Substitutions in a minibinder against an SRPBCC family protein

The target is an SRPBCC family protein from Nitriliruptor sp.

Target sequence: MPTVSSSIEIAAPEEPVWDLESDPRRYPEWVVATDRMLDVPSDALRHGATYREYGGVAPFKSESEWLVTVFEPHRRQVHLGDDGTVELELTIEIEPIDGGSRLTHTLEARPRGLLGALLRLMWPLIVSRRLQRSNDQTVANAKRLVESGST

Starting binder sequence: SEKERQLADIEESIRIILIFEAYLSPVDSLMFKELMSKKGGKGASSEDIKEFIELMRSEQSKIDLMKESLNESIEKYNSQ

In silico complex, binder last:
Amino acid sequence: MPTVSSSIEIAAPEEPVWDLESDPRRYPEWVVATDRMLDVPSDALRHGATYREYGGVAPFKSESEWLVTVFEPHRRQVHLGDDGTVELELTIEIEPIDGGSRLTHTLEARPRGLLGALLRLMWPLIVSRRLQRSNDQTVANAKRLVESGST
Amino acid sequence: SEKERQLADIEESIRIILIFEAYLSPVDSLMFKELMSKKGGKGASSEDIKEFIELMRSEQSKIDLMKESLNESIEKYNSQ
Repeated sequence: MPTVSSSIEIAAPEEPVWDLESDPRRYPEWVVATDRMLDVPSDALRHGATYREYGGVAPFKSESEWLVTVFEPHRRQVHLGDDGTVELELTIEIEPIDGGSRLTHTLEARPRGLLGALLRLMWPLIVSRRLQRSNDQTVANAKRLVESGST
Repeated sequence: SEKERQLADIEESIRIILIFEAYLSPVDSLMFKELMSKKGGKGASSEDIKEFIELMRSEQSKIDLMKESLNESIEKYNSQ
């Protein structure tokens, strides 16, 4: 299964990290793979919340629908996404560490159909590298926002 | 350098799009042939044909989005 994972240590407690992760209106500011929100709840996320966005890693950008299936405050969220070609599972984990928090984003992609089969063939050499770079930069962006107090 | 990386990614993206275009035509042709040749004494229904056409439209829409994303990457590269 195509999977990328990125972790970073943030010099802040879990709550500001969680608050940033739970506010999809701000995703275009720091989530590299989110170009813009299309439908977004007016409130912070909760279990069962849905949102729609446009994004991805070039040239594989599309509109996608997302559902929050796990929502464990200050610890863990799971978002399931679908753009018609790829099913996506984003796992967001926050754990306390000495001097702050560790944030981990794990993204699993499950390609389907003919276009998905091509994407799966390209995964080891091209797609995983671009997704890994995107994911790494995303957690680095979160660190900068939280540590600057811009949450 | 970042600009060299961006150019390499653009070149890869062009190759990816070309591969997708080259792959879909013969596969769609094979799927259509199989659809029209279904066993059981029946050919494809009008609903089967409509579903196949929608598949082709969906594939083209995804290709068009890849080209649009490539164009955005080129514009970003040229603006730097």

All structures and effects on binding described here are computed predictions, not measurements.

Mutant 1. The binder substitutions R5→Q + L30→I are predicted to be about neutral. R5, in the first helix, lies against the like-charged target R133. Glutamine removes that charge but only grazes R133, so any relief from repulsion may be offset by lost packing. Position 30 makes no lasting contact either way. The starting design remains the baseline.

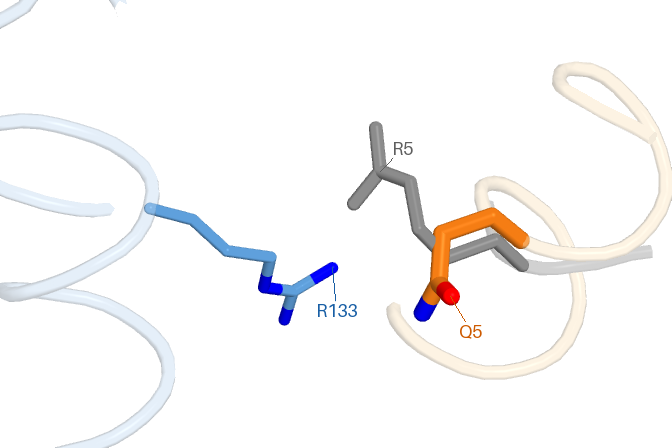
R5→Q beside target R133, with the old side chain gray, the new one orange and the target blue. Dashes in these pictures mark polar contacts in a single prediction; the text goes by what most predictions agree on, which may be fewer bonds.

Mutant 2. Swapping in S13→N + F20→M + K33→D is expected to leave a much weaker binder, with no reliable bound structure. In the baseline, S13 touches target P59 and hydrogen-bonds to R130, while F20 rests on target F60, L115, L118 and M122. K33 has no regular partner. The responsible substitution cannot be identified, and none is kept.

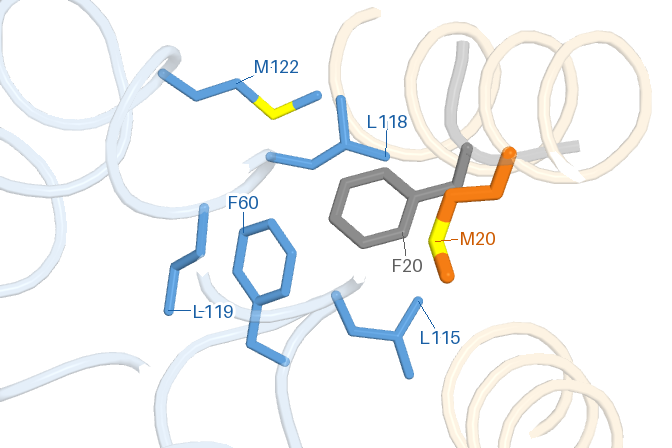
F20→M, overlaid on the baseline pose, with target F60, L115, L118, L119 and M122.

Mutant 3. The S13→N + F20→M + L65→I variant is predicted to bind more strongly. N13 preserves serine's contacts, the flexible M20 retains target F60 and L118, and I65, in the second helix, only brushes target Y54, K61 and S62. Elsewhere, binder I17 reaches target P59, Y23 hydrogen-bonds to the target L114 backbone, and K62 meets target G84, while binder D9 loses contacts with target R130 and R133. The contrast with mutant 2 suggests that K33→D is harmful, L65→I is helpful, or both. This mutant becomes the baseline.

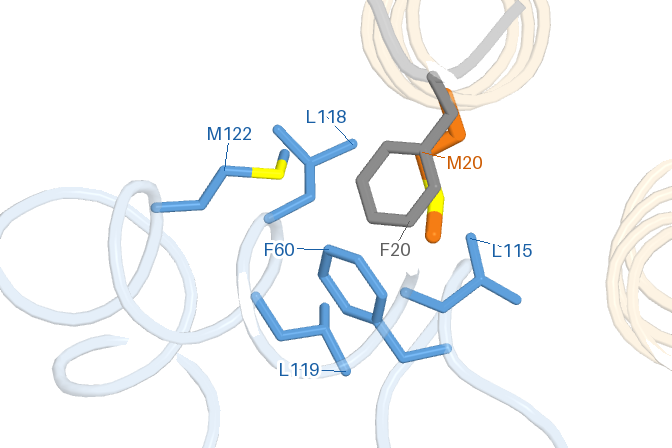
F20→M among target F60, L115, L118, L119 and M122.

Mutant 4. For this binder, Q60→R + I65→L + E68→V is predicted to hinder binding severely, and no dependable pose emerges. Binder Q60 and E68 have no steady partners, and I65 makes only glancing contact, so the contacts do not explain the loss. The added net positive charge may be unwelcome near the target's arginines. The baseline stands.

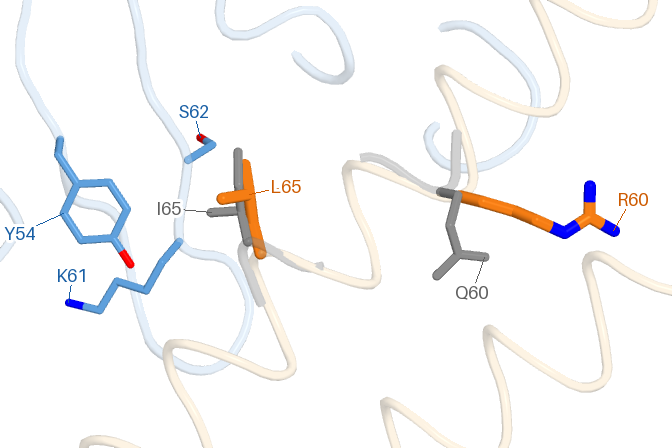
I65→L and Q60→R with target Y54, K61 and S62.

Mutant 5. For M20→F + E59→K, we would expect far weaker binding than the baseline's, and placement on the target becomes uncertain. Binder M20 sits against target F60 and L118, and E59 skims target L114 and L115. The starting design accommodates F20, which casts suspicion on the charge reversal, although the rigid ring may suit this baseline less well. Neither is retained.

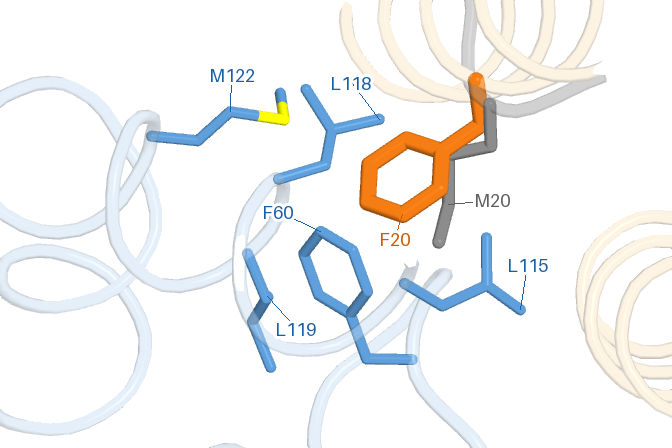
M20→F with target F60, L115, L118, L119 and M122.

Mutant 6. The computed verdict on E12→A + N13→A + E59→N is a large loss, with no credible pose. Binder E12 forms a salt bridge with target R130, and N13 hydrogen-bonds to the same arginine. Alanine side chains can do neither, so losing this polar anchor is a plausible cause, though E59→N may contribute. The baseline is unchanged.

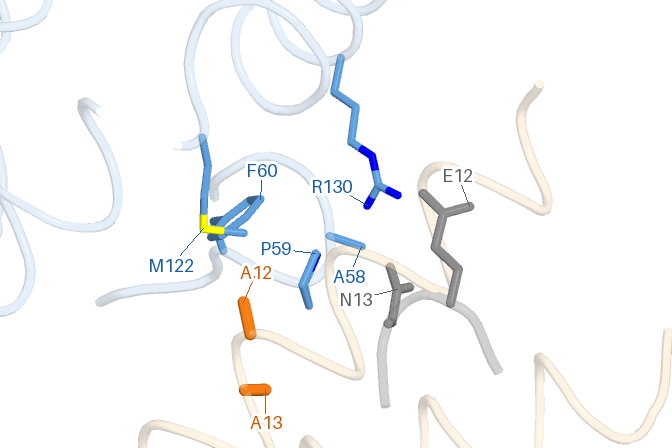
N13→A and E12→A, overlaid on the baseline pose, with target A58, P59, F60, M122 and R130.

Mutant 7. Introducing I16→E + L24→M + E59→M is predicted to weaken binding greatly, leaving the complex undefined. Binder I16 nestles against target P59, F60 and M122, a nonpolar patch where a carboxylate would be costly to bury. The contacts of binder L24 and E59 with target L115 may also be disturbed. The mutant is discarded.

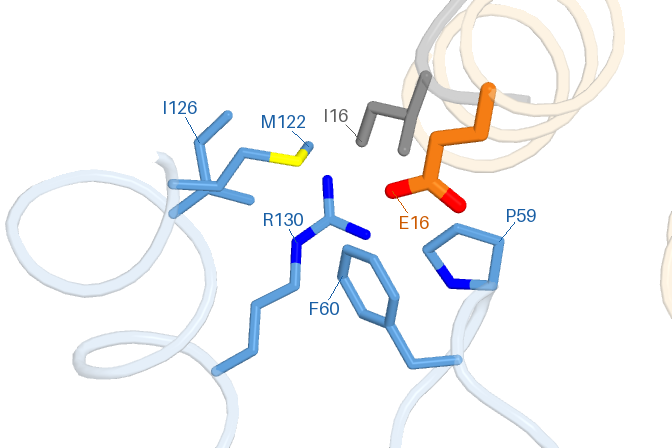
I16→E, overlaid on the baseline pose, with target P59, F60, M122, I126 and R130.

Mutant 8. The I16→M + I17→V + K62→T variant is modelled to bind far less strongly and has no trustworthy pose. Binder K62 lies along target L115 and hydrogen-bonds to T85 and the G84 backbone in a target loop. Threonine is likely too short to span this distance. The other substitutions reshape the surface facing target P59, so the cause is unresolved. None carries forward.

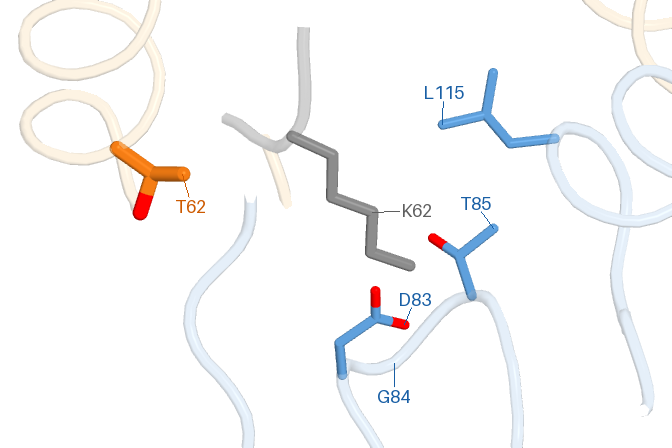
K62→T, overlaid on the baseline pose, with target D83, G84, T85 and L115.

Mutant 9. In the prediction, I16→T + I63→V + I65→L strongly hinders binding, and no clear binding mode remains. Threonine keeps isoleucine's branching but offers a smaller, more polar surface to target P59, F60 and M122. Binder I63 and I65 touch the target only lightly, although I65→L also appears in mutant 4. The baseline is retained.

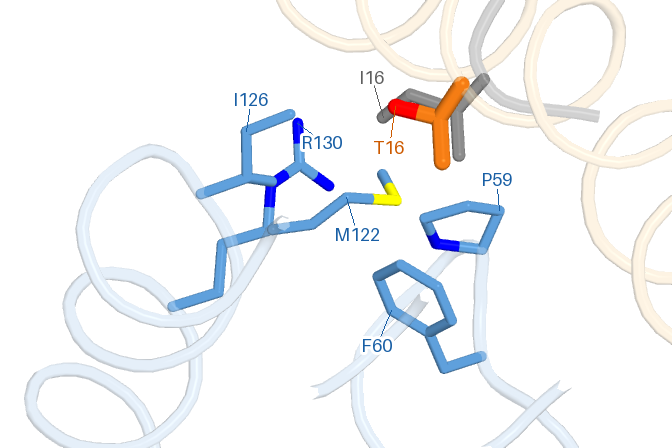
I16→T with target P59, F60, M122, I126 and R130.

Mutant 10. For I16→Q + Y23→I + I65→Y, expected binding falls far below the baseline's, without a convincing pose. Glutamine brings a polar amide to the hydrophobic patch around target F60. Isoleucine removes the ring and hydroxyl of binder Y23, which covers target L114 and L118 and hydrogen-bonds to the L114 backbone. Either change, or the added bulk at binder position 65, could be responsible. All are dropped.

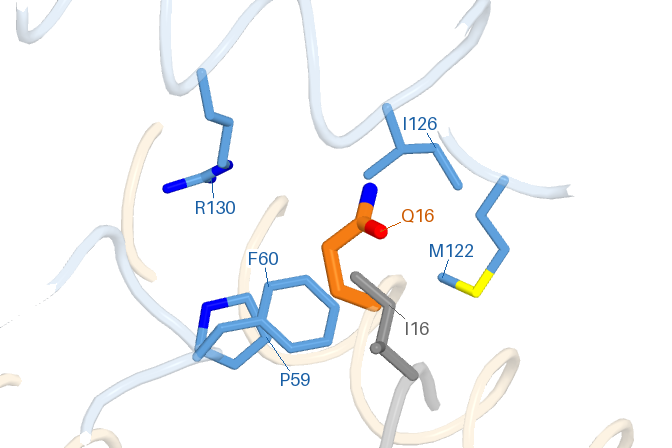
I16→Q with target P59, F60, M122, I126 and R130.

Mutant 11. The predicted verdict on R15→L + I17→V + S79→Q is a gain. Binder V17 still meets target P59, while positions 15 and 79 have no consistent partners before or after. Binder M20 now reaches target L119, Y23 adds L115, and E59 settles against L114, although M66 leaves P59. A closer fit to the target's leucines may explain the gain, but no single substitution can be credited. This is the new baseline.

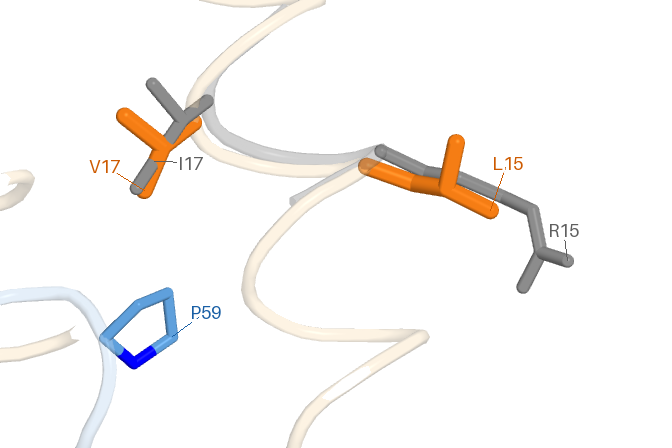
I17→V and R15→L with target P59.

Mutant 12. Swapping in N13→D + Y23→R + K62→R should, by prediction, give a much weaker binder, whose position is unresolved. Aspartate could in principle pair with target R130. However, R23 puts a charge against target L114, L115 and L118, and the broad tip of R62 may not reproduce lysine's hydrogen bonds to target G84 and T85. The baseline holds.

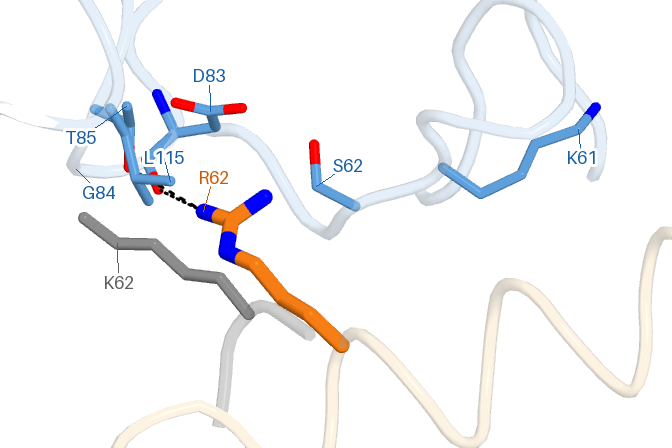
K62→R with target K61, S62, D83, G84, T85 and L115.

Mutant 13. The I16→M + M20→A + I65→V variant is predicted to bind much less strongly, and no firm pose is found. Alanine cannot fill the space binder M20 occupies against target F60, L118 and L119. Binder I16 adjoins the same F60, and every replacement tried there accompanies a large predicted loss, though never alone. Its branched hydrophobic shape may matter. The mutant is set aside.

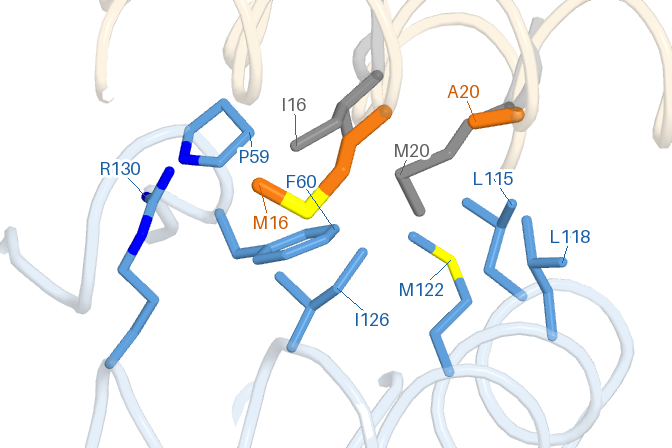
I16→M and M20→A with target P59, F60, L115, L118, M122, I126 and R130.

Mutant 14. For this binder, V17→I + L24→Y is computed to impair binding greatly, leaving no well-defined complex. Earlier baselines accommodate I17 beside target P59, so L24→Y is the likelier cause. Binder L24 rests on target L115, where a larger ring with a hydroxyl may crowd the interface. Neither is adopted.

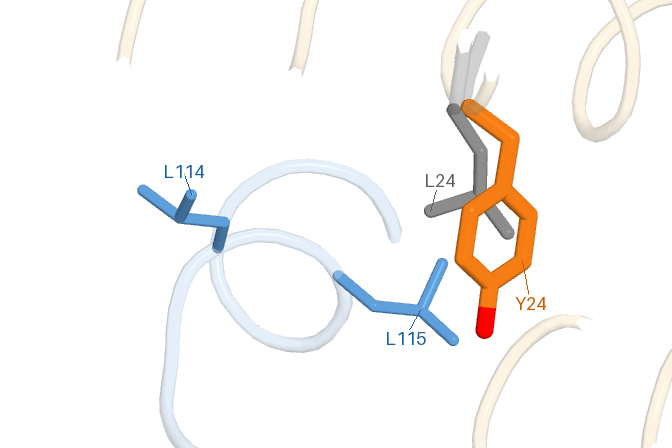
L24→Y with target L114 and L115.

Mutant 15. For P26→I + D48→E, we would expect stronger binding than the baseline's. Neither position contacts the target steadily, before or after, but binder L55 newly meets target L114. The effect is presumably indirect: replacing proline restores a backbone NH in the first helix, and glutamate favors helices more than aspartate does. The pair becomes the baseline.

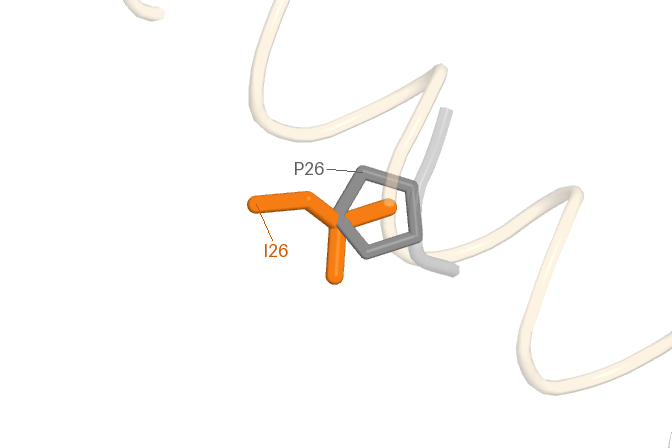
P26→I, with no target residue close enough to be drawn.

Mutant 16. The computed verdict on E12→D + N13→L + L55→F is a large loss. Binder D12 forms salt bridges with target R129 and R130, but L13, though still against P59, cannot hydrogen-bond to R130. Binder F55 loses leucine's contact with target L114. Binder D9, L15 and I19 gain contacts, while V17 leaves target P59 and M20 leaves F60 and L119. The new interactions apparently cannot compensate for this loosened hydrophobic center. The baseline stays.

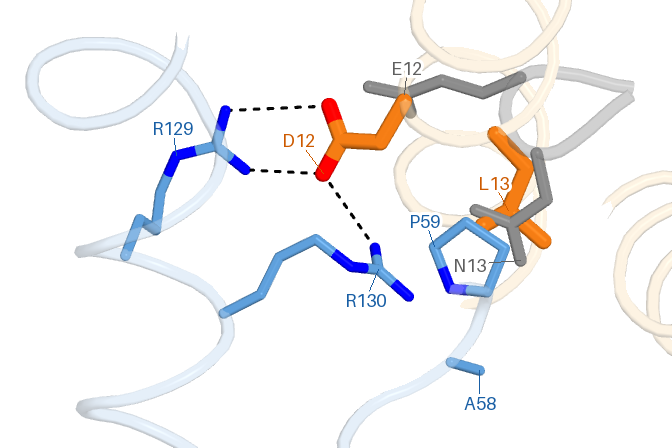
N13→L and E12→D with target A58, P59, R129 and R130.

Mutant 17. Swapping in K62→H + I65→E is expected to leave a far weaker binder with no reliable pose. Histidine lacks lysine's reach toward target G84 and T85, and glutamate adds a charge where binder I65 grazes target Y54, K61 and S62. Their effects cannot be separated, and neither is kept.

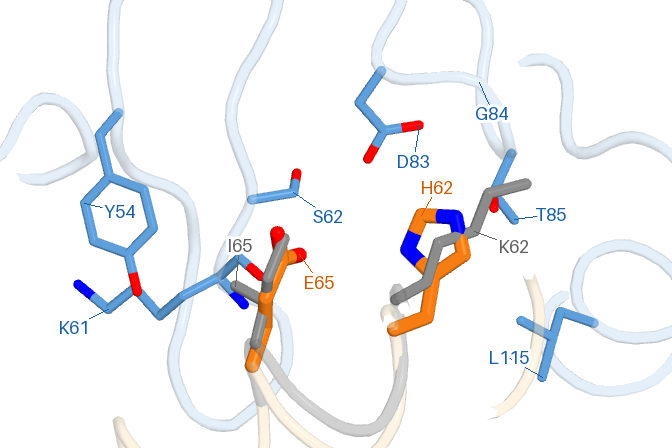
K62→H and I65→E with target Y54, K61, S62, D83, G84, T85 and L115.

The best design is mutant 15, which has a confidently modelled interface and is predicted to bind far better than the start. It carries S13→N + R15→L + I17→V + F20→M + P26→I + D48→E + L65→I + S79→Q.

Final binder sequence: SEKERQLADIEENILIVLIMEAYLSIVDSLMFKELMSKKGGKGASSEEIKEFIELMRSEQSKIDIMKESLNESIEKYNQQ

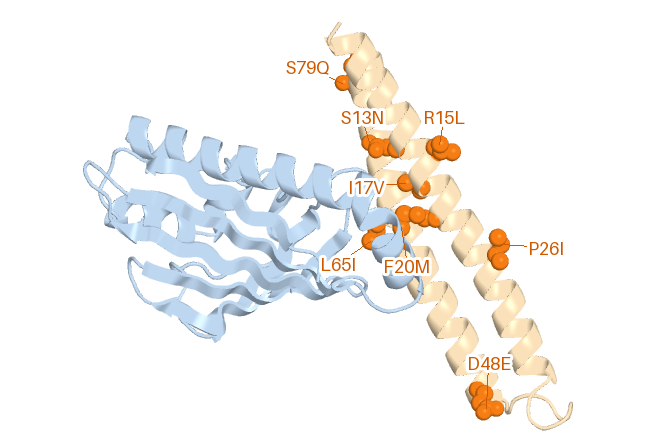
The final complex, with the target pale blue, the binder pale orange and side chains differing from the start as orange spheres.

The predictions favor hydrophobic coverage of the target's P59–F60 loop and helical L114, L115, L118 and L119. On the binder, this means branched aliphatic residues at 16 and 17, methionine at 20, and tyrosine at 23 for both packing and a backbone hydrogen bond. V27, M31, L55, M56, I63 and M66 extend that surface. Polar anchors flank it: binder E12 and N13 engage target R130, E59 bonds to the target L115 backbone, and K62 reaches target G84 and T85. Isoleucine at 65 and helix-compatible residues outside the interface also appear favorable.

The predictions disfavor polar or charged replacements at binder position 16, loss of the ring at 23, a very small residue at 20, a bulky one at 24, and removal of the polar anchors. Because substitutions are tested in combination, these preferences remain inferences.